Mutations in a nanobody directed at a clostridial PPC domain-containing protein

A loop tyrosine was the only aromatic residue in the site addressed on this PPC domain-containing protein from Clostridia. The site also included a glutamate-rich helix, acidic loops and a few aliphatic side chains on strands. All structures and binding effects described here were computed, and none was measured.

Target sequence: MLKEYEVKNVYMGRLPYGADLIEELTEIVKEKKIKAGKVTVIGAVKQGVISFYDQEEQEYYDEIFDEKLEIANCTGNISLKDAKPMIHAHISFGNEKGEMFGGHLSSGTIIFAGEYIIEEFAGEPFKRGLDKVTGLTLWE

Starting nanobody: QVQLVESGGALVQPGGSLRLSCAASGFTVSERYVRWYRQAPGKEREWVAGMSSKSGYASYEDSVKGRFTISRDDARNTVYLQMNSLKPEDTAVYYCNVDPDGRYWGQGTQVTVSS

Residues were numbered sequentially along each chain, without an antibody numbering scheme. Initially, nanobody framework residues W47 and E61 lay against that tyrosine, target Y17. CDR1 faced target residues 18–20 and the helix, while CDR2 reached the strands and the loop at target S107 and G108. Each mutant was built on, and compared with, the best design so far, called the current lead.

Mutant 1. With S55K in CDR2 and D99R in CDR3, computed binding went up. S55 had hydrogen-bonded to target S107, whereas the longer lysine lay against target D62 and formed a salt bridge. D99 had made no lasting contact, but arginine paired with target E31. Both positive charges suited the acidic surface, although their contributions could not be separated. Nanobody E61 lost its salt bridge to target K46. This mutant became the current lead.

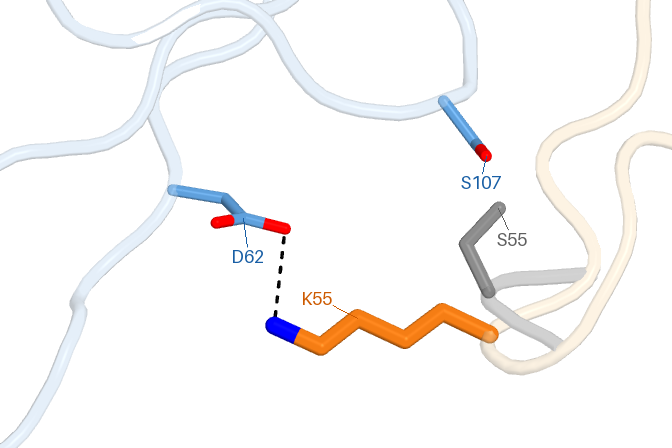
S55K beside target D62 and S107, with the old side chain gray, the new one orange and target residues blue. In every panel, a dashed line is a polar contact in that particular model; some don't hold up in repeat predictions, and the text doesn't count them.

Mutant 2. R32N and Y33A, both in CDR1, were predicted to weaken binding greatly. In the current lead, R32 only grazed target E23 and E27. Y33 packed against target A19, D20, E23 and I110 and hydrogen-bonded to the backbone of G18. The mutant could not be placed reliably on the target. Removal of the ring was the likelier cause, though it was not tested alone.

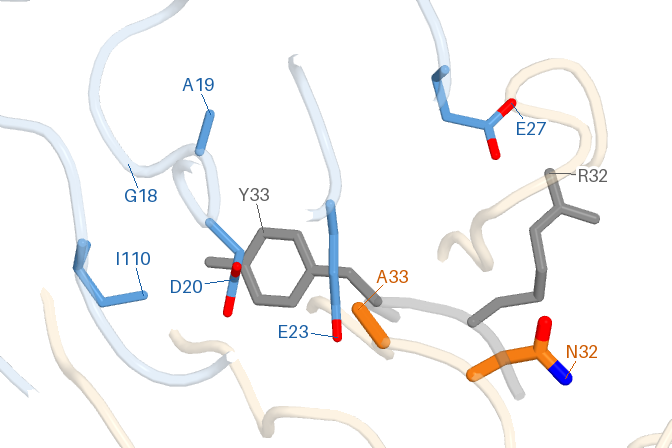
Y33A and R32N with target G18, A19, D20, E23, E27 and I110.

Mutant 3. Combining S53L and Y57E in CDR2 sent computed binding sharply down, and no dependable complex emerged. S53 had hydrogen-bonded to target E23 through both side chain and backbone. Y57 had covered target V49, D62, I64 and G108 and hydrogen-bonded to that aspartate. Leucine lacked the hydroxyl, and glutamate would have brought negative charge to a partly hydrophobic, partly acidic patch.

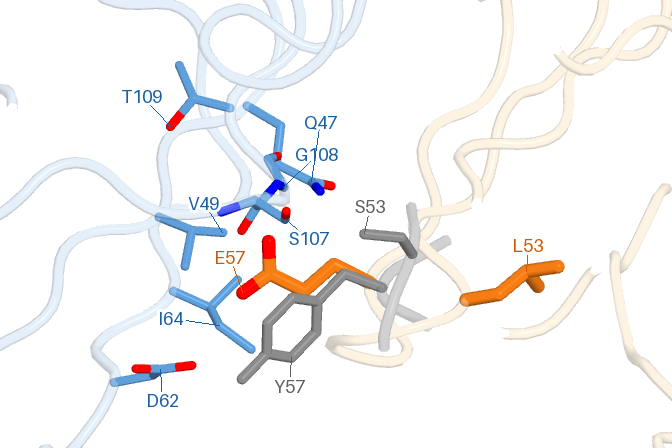
Y57E and S53L, overlaid on the earlier design's pose, near target V49, D62, I64 and G108.

Mutant 4. Y33H in CDR1 with R103W in CDR3 was predicted to be damaging. Histidine still packed against target A19 and D20 and kept the main-chain hydrogen bond to E23. It no longer reached target I110, however, and bonded to the backbone of D20 instead of G18. Neither residue at position 103 made a persistent contact. The shorter reach of histidine plausibly outweighed new packing between nanobody R99 and target E27.

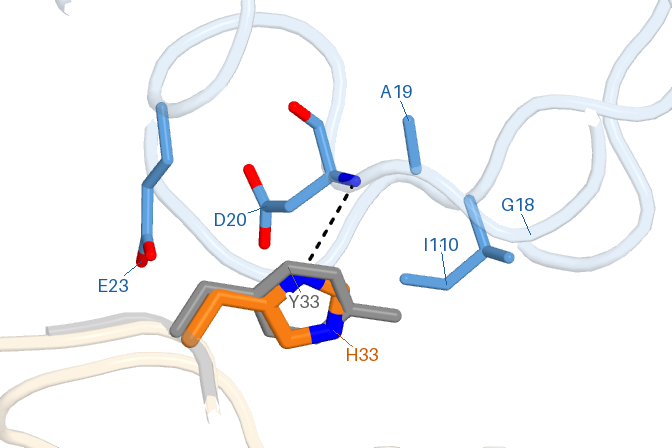
Y33H with target G18, A19, D20, E23 and I110.

Mutant 5. When Y33H was paired with D101L in CDR3, computed binding fell steeply. Histidine behaved as before, and leucine found no stable partner where aspartate had brushed target E31. Nanobody R35 lost its salt bridge to target E24, and nanobody S52 its hydrogen bonds to target D20 and G108. New contacts from nanobody S53 to target S107 and from nanobody R99 to target E27 did not compensate. The larger decline than in mutant 4 suggested an indirect role for D101, perhaps in shaping CDR3.

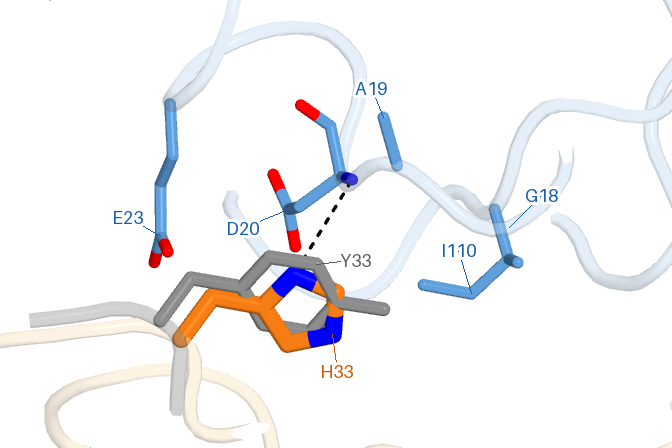
Y33H in mutant 5, shown against target G18, A19, D20, E23 and I110.

Mutant 6. R35K in CDR1 and Y57R in CDR2 were predicted to be highly damaging, leaving the binding position uncertain. R35 had formed a salt bridge with target E24, which the shorter lysine might not have reproduced. Arginine at 57 could in principle have paired with target D62, but it lacked the aromatic face that had covered target V49 and I64.

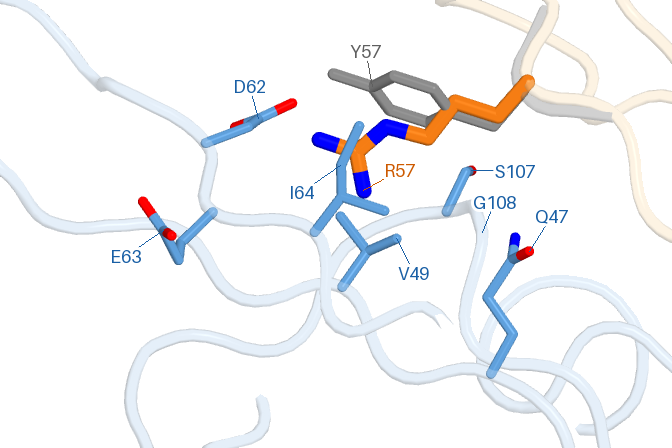
Y57R, superimposed on the earlier design's pose, near target V49, D62, I64 and G108.

Mutant 7. Computed binding dropped substantially with the CDR2 mutations S53T and Y57S, and no credible arrangement was obtained. Threonine retained a hydroxyl for target E23 but added a methyl branch. Serine at 57 was probably too small to span the target patch from V49 to G108 as tyrosine had done.

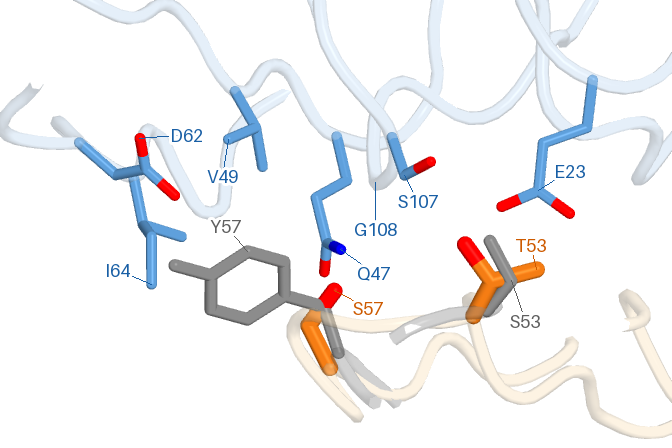
Y57S and S53T, placed on the earlier design's pose, with target E23, V49, D62, I64 and G108.

Mutant 8. R35S in CDR1 together with S52R in CDR2 was predicted to weaken binding severely. The model did not settle on a binding position. Serine at 35 removed the charge that had paired with target E24. S52 had rested on target S107 and hydrogen-bonded to D20 and the backbone of G108, a close fit that arginine may have crowded despite its complementary charge.

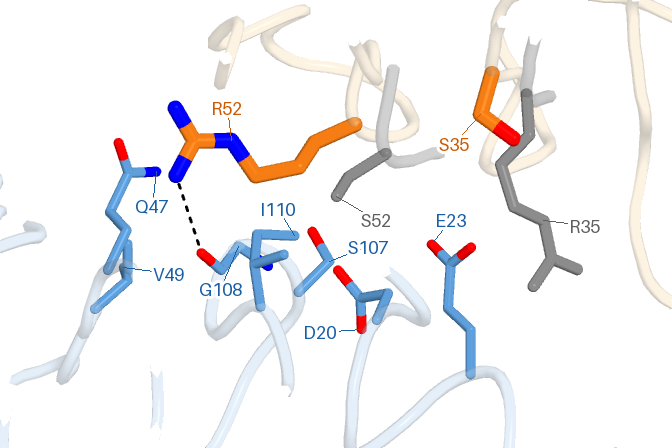
S52R and R35S with target D20, E23, S107, G108 and I110.

Mutant 9. Y33F in CDR1 and D101S in CDR3 drove computed binding far down. Phenylalanine kept the packing against target A19, D20 and I110 but had no hydroxyl to bond to the backbone of G18. S101 made only marginal contact with target E24. As in mutant 5, nanobody R35 lost its salt bridge and nanobody S52 its hydrogen bonds. Both mutants had replaced Y33 and D101, so the hydroxyl alone could not be held responsible.

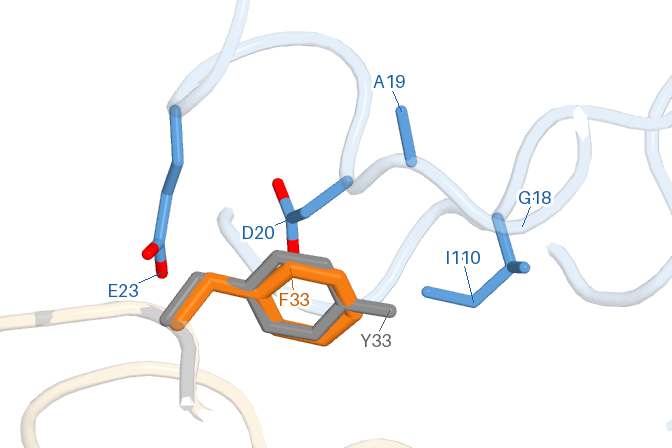
Y33F with target G18, A19, D20, E23 and I110.

Mutant 10. The pair S59L in CDR2 and R99Y in CDR3 was predicted to be very damaging and yielded no trustworthy complex. S59 had packed against target I110, where leucine was chemically suitable but possibly too large. Tyrosine at 99 could not reproduce the arginine's salt bridge to target E31.

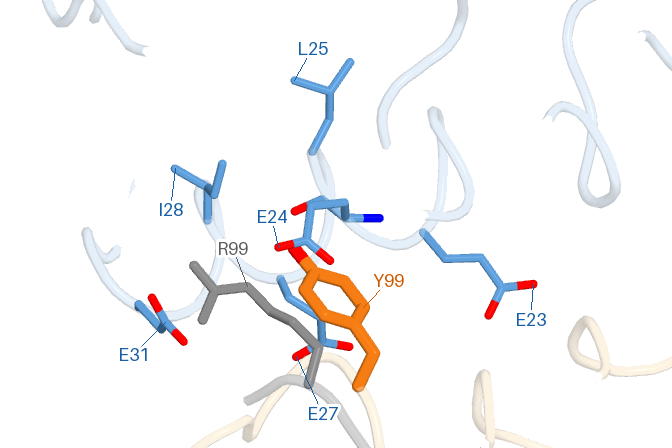
R99Y, overlaid on the earlier design's pose, beside target E23, E24, E27, I28 and E31.

Mutant 11. For Y33D in CDR1 with S53R in CDR2, computed binding went down markedly. Aspartate touched target E23 but gave up the ring's other contacts and placed a negative charge near target D20. R53 exchanged the serine's hydrogen bonds for a salt bridge to target E23 and a hydrogen bond to S107. Nanobody R35 gained contact with target A19, and nanobody G102 with target E27. However, nanobody S52 lost its hydrogen bonds and nanobody Y57 left target G108. Repulsion and lost packing apparently outweighed the gains.

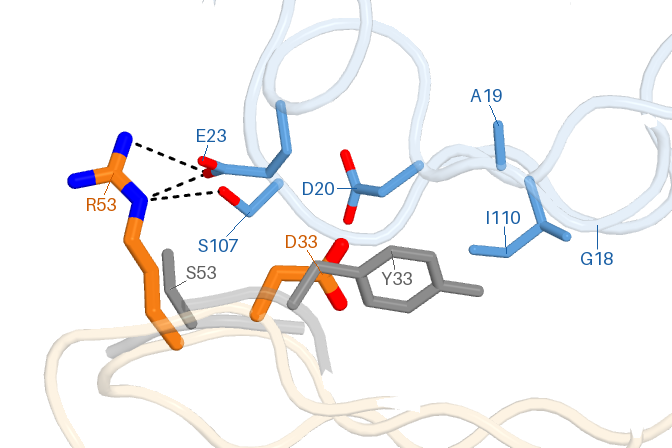
Y33D and S53R with target G18, A19, D20, E23, S107 and I110.

Mutant 12. Y33N in CDR1 and K55Y in CDR2 were predicted to weaken binding greatly, and the mutant's placement was unreliable. Asparagine could form hydrogen bonds but was probably too short to bridge target G18 and I110 as tyrosine had. K55Y removed the salt bridge to target D62 introduced in mutant 1.

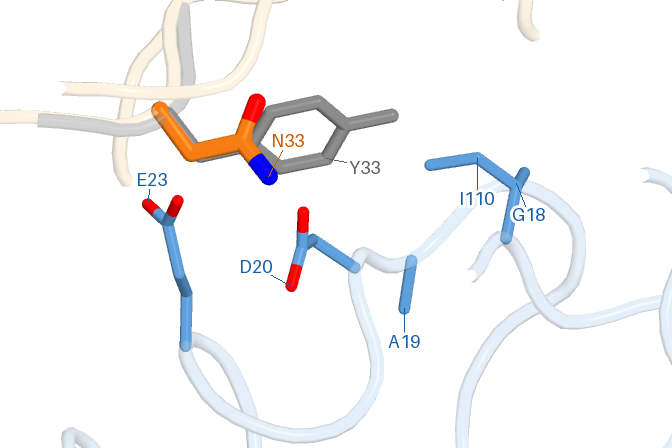
Y33N, superimposed on the earlier design's pose, with target G18, A19, D20, E23 and I110.

Mutant 13. A large fall in computed binding followed S52E and S53T in CDR2. E52 packed against target S107 and G108 and hydrogen-bonded to S107, but the serine's bonds to D20 and G108 disappeared. T53 made no sustained contact despite its hydroxyl. Nanobody Y33 lost its packing on target A19 and its main-chain bond to E23, while nanobody R35 switched from target E24 to E23. The larger side chains appeared to have displaced this part of the interface.

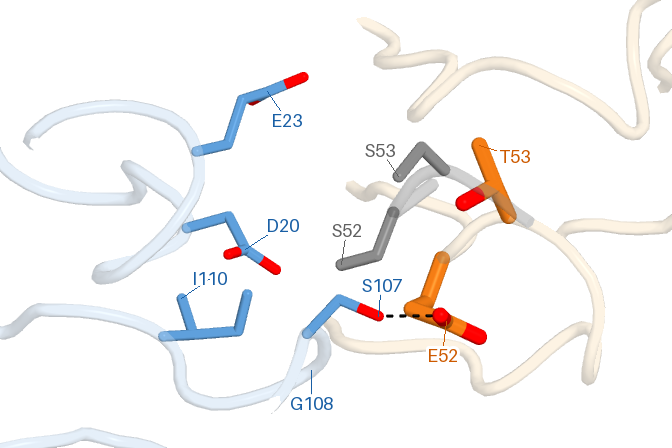
S52E and S53T with target D20, E23, S107, G108 and I110.

Mutant 14. S52Y in CDR2 with P100H in CDR3 was predicted to be strongly damaging. No binding position could be assigned with confidence. P100 had lacked a regular target partner, though replacing it could have altered the loop. Tyrosine at 52, like arginine and glutamate, was probably too bulky for the space between target D20 and G108.

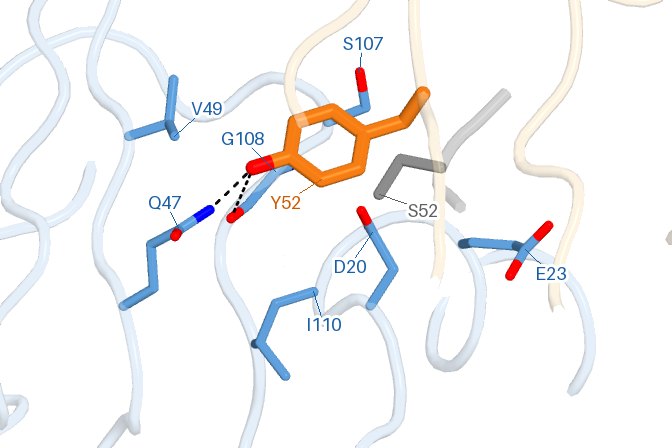
S52Y with target D20, E23, S107, G108 and I110.

Mutant 15. With S53T and S59F in CDR2, computed binding declined heavily and the modelled complex was doubtful. Threonine again altered the serine that had bonded to target E23. Phenylalanine, like leucine in mutant 10, may have overfilled the space beside target I110, but neither had been tested on its own.

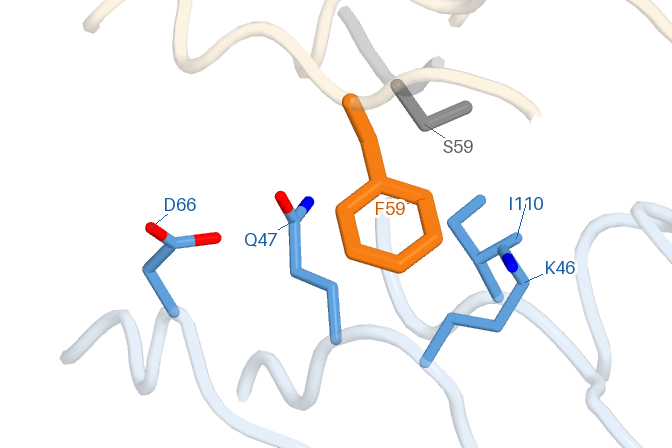
S59F with target K46, Q47, D66 and I110.

Mutant 16. Y57Q in CDR2 and P100D in CDR3 were predicted to weaken binding sharply, with no well-defined complex. Glutamine could have offered a hydrogen bond to target D62 but no ring for target V49 and I64. Aspartate at 100 added negative charge to a loop facing the acidic helix, which may also have contributed.

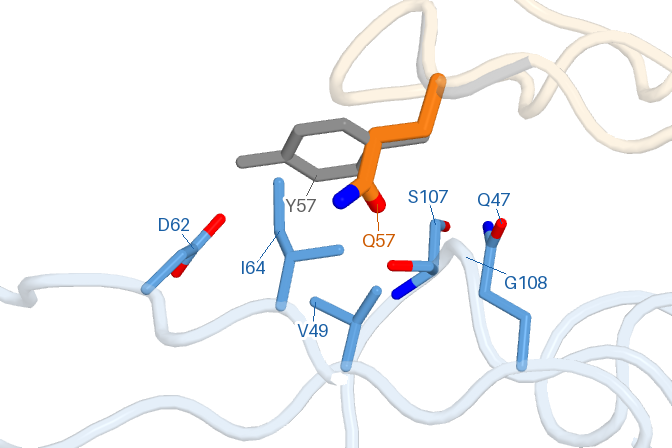
Y57Q, placed on the earlier design's pose, near target V49, D62, I64 and G108.

Mutant 17. A58T in CDR2 and P100I in CDR3 were predicted to strengthen binding. Threonine kept the alanine's main-chain hydrogen bond to target Q47, and isoleucine only skimmed target E27, so direct contacts explained little. Nearby, nanobody R99 gained packing against target E27 and the backbone of nanobody G102 bonded to target E31, although nanobody R32 came near the like-charged target K30. Replacing proline may have let CDR3 settle against the helix, but neither mutation was isolated. This mutant became the current lead.

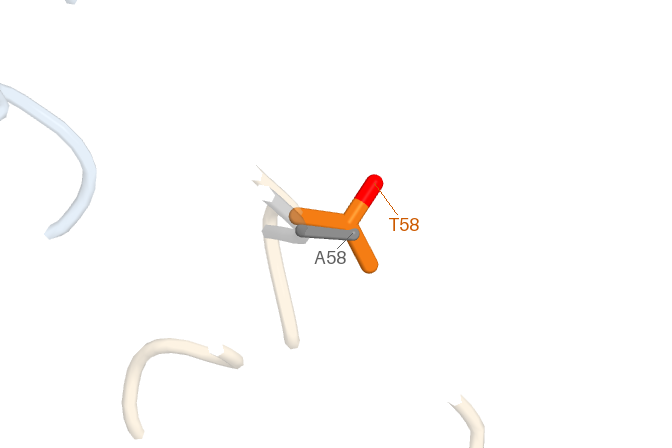
A58T, with no target residue close enough to be drawn.

Mutant 17 was the best design overall and carried S55K, A58T, D99R and P100I. Its predicted binding was far stronger than that of the starting nanobody, and its interface was modelled with confidence.

Final nanobody: QVQLVESGGALVQPGGSLRLSCAASGFTVSERYVRWYRQAPGKEREWVAGMSSKKGYTSYEDSVKGRFTISRDDARNTVYLQMNSLKPEDTAVYYCNVRIDGRYWGQGTQVTVSS

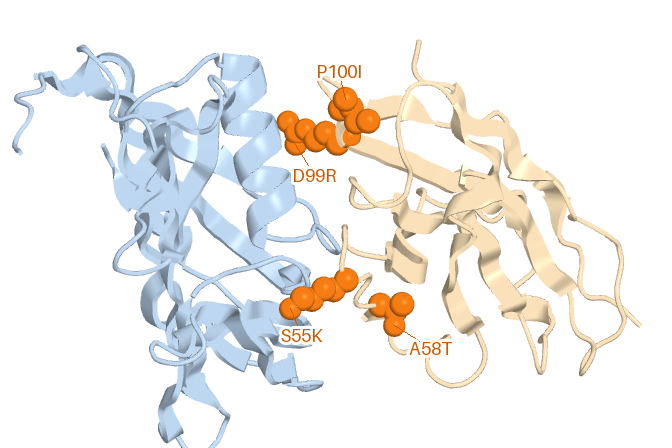
The final complex, with the target pale blue, the nanobody pale orange and side chains that differ from the start as orange spheres.

The predictions favored a binder that met this target's acidic residues with well-placed positive charges. In the final model, nanobody R35, R99 and R103 paired with target E24, R99 also with target E31, and nanobody K55 with target D62. Framework contacts, never mutated, completed the interface: nanobody W47 and E61 at target Y17, nanobody D62 at target K46 and K68, and nanobody K65 at target D66.

Between these regions, the predictions favored tyrosine at nanobody positions 33 and 57, each combining ring packing with a hydrogen bond. Y33 served target residues 18–20 and I110, while Y57 served target V49, D62 and I64. Small serines were preferred at nanobody positions 52, 53 and 59, facing target D20, E23 and I110 respectively. Positions 58 and 100 accepted threonine and isoleucine together.

Computed binding went down in every mutant that replaced either tyrosine, enlarged one of these serines, removed the arginine at 35 or 99, or changed D101. Positive charge did not rescue mutants with arginine at 52, 53 or 57, and acids at 33 or 57 were likewise disfavored. Because mutations were always made in pairs, these position-by-position preferences remained inferences.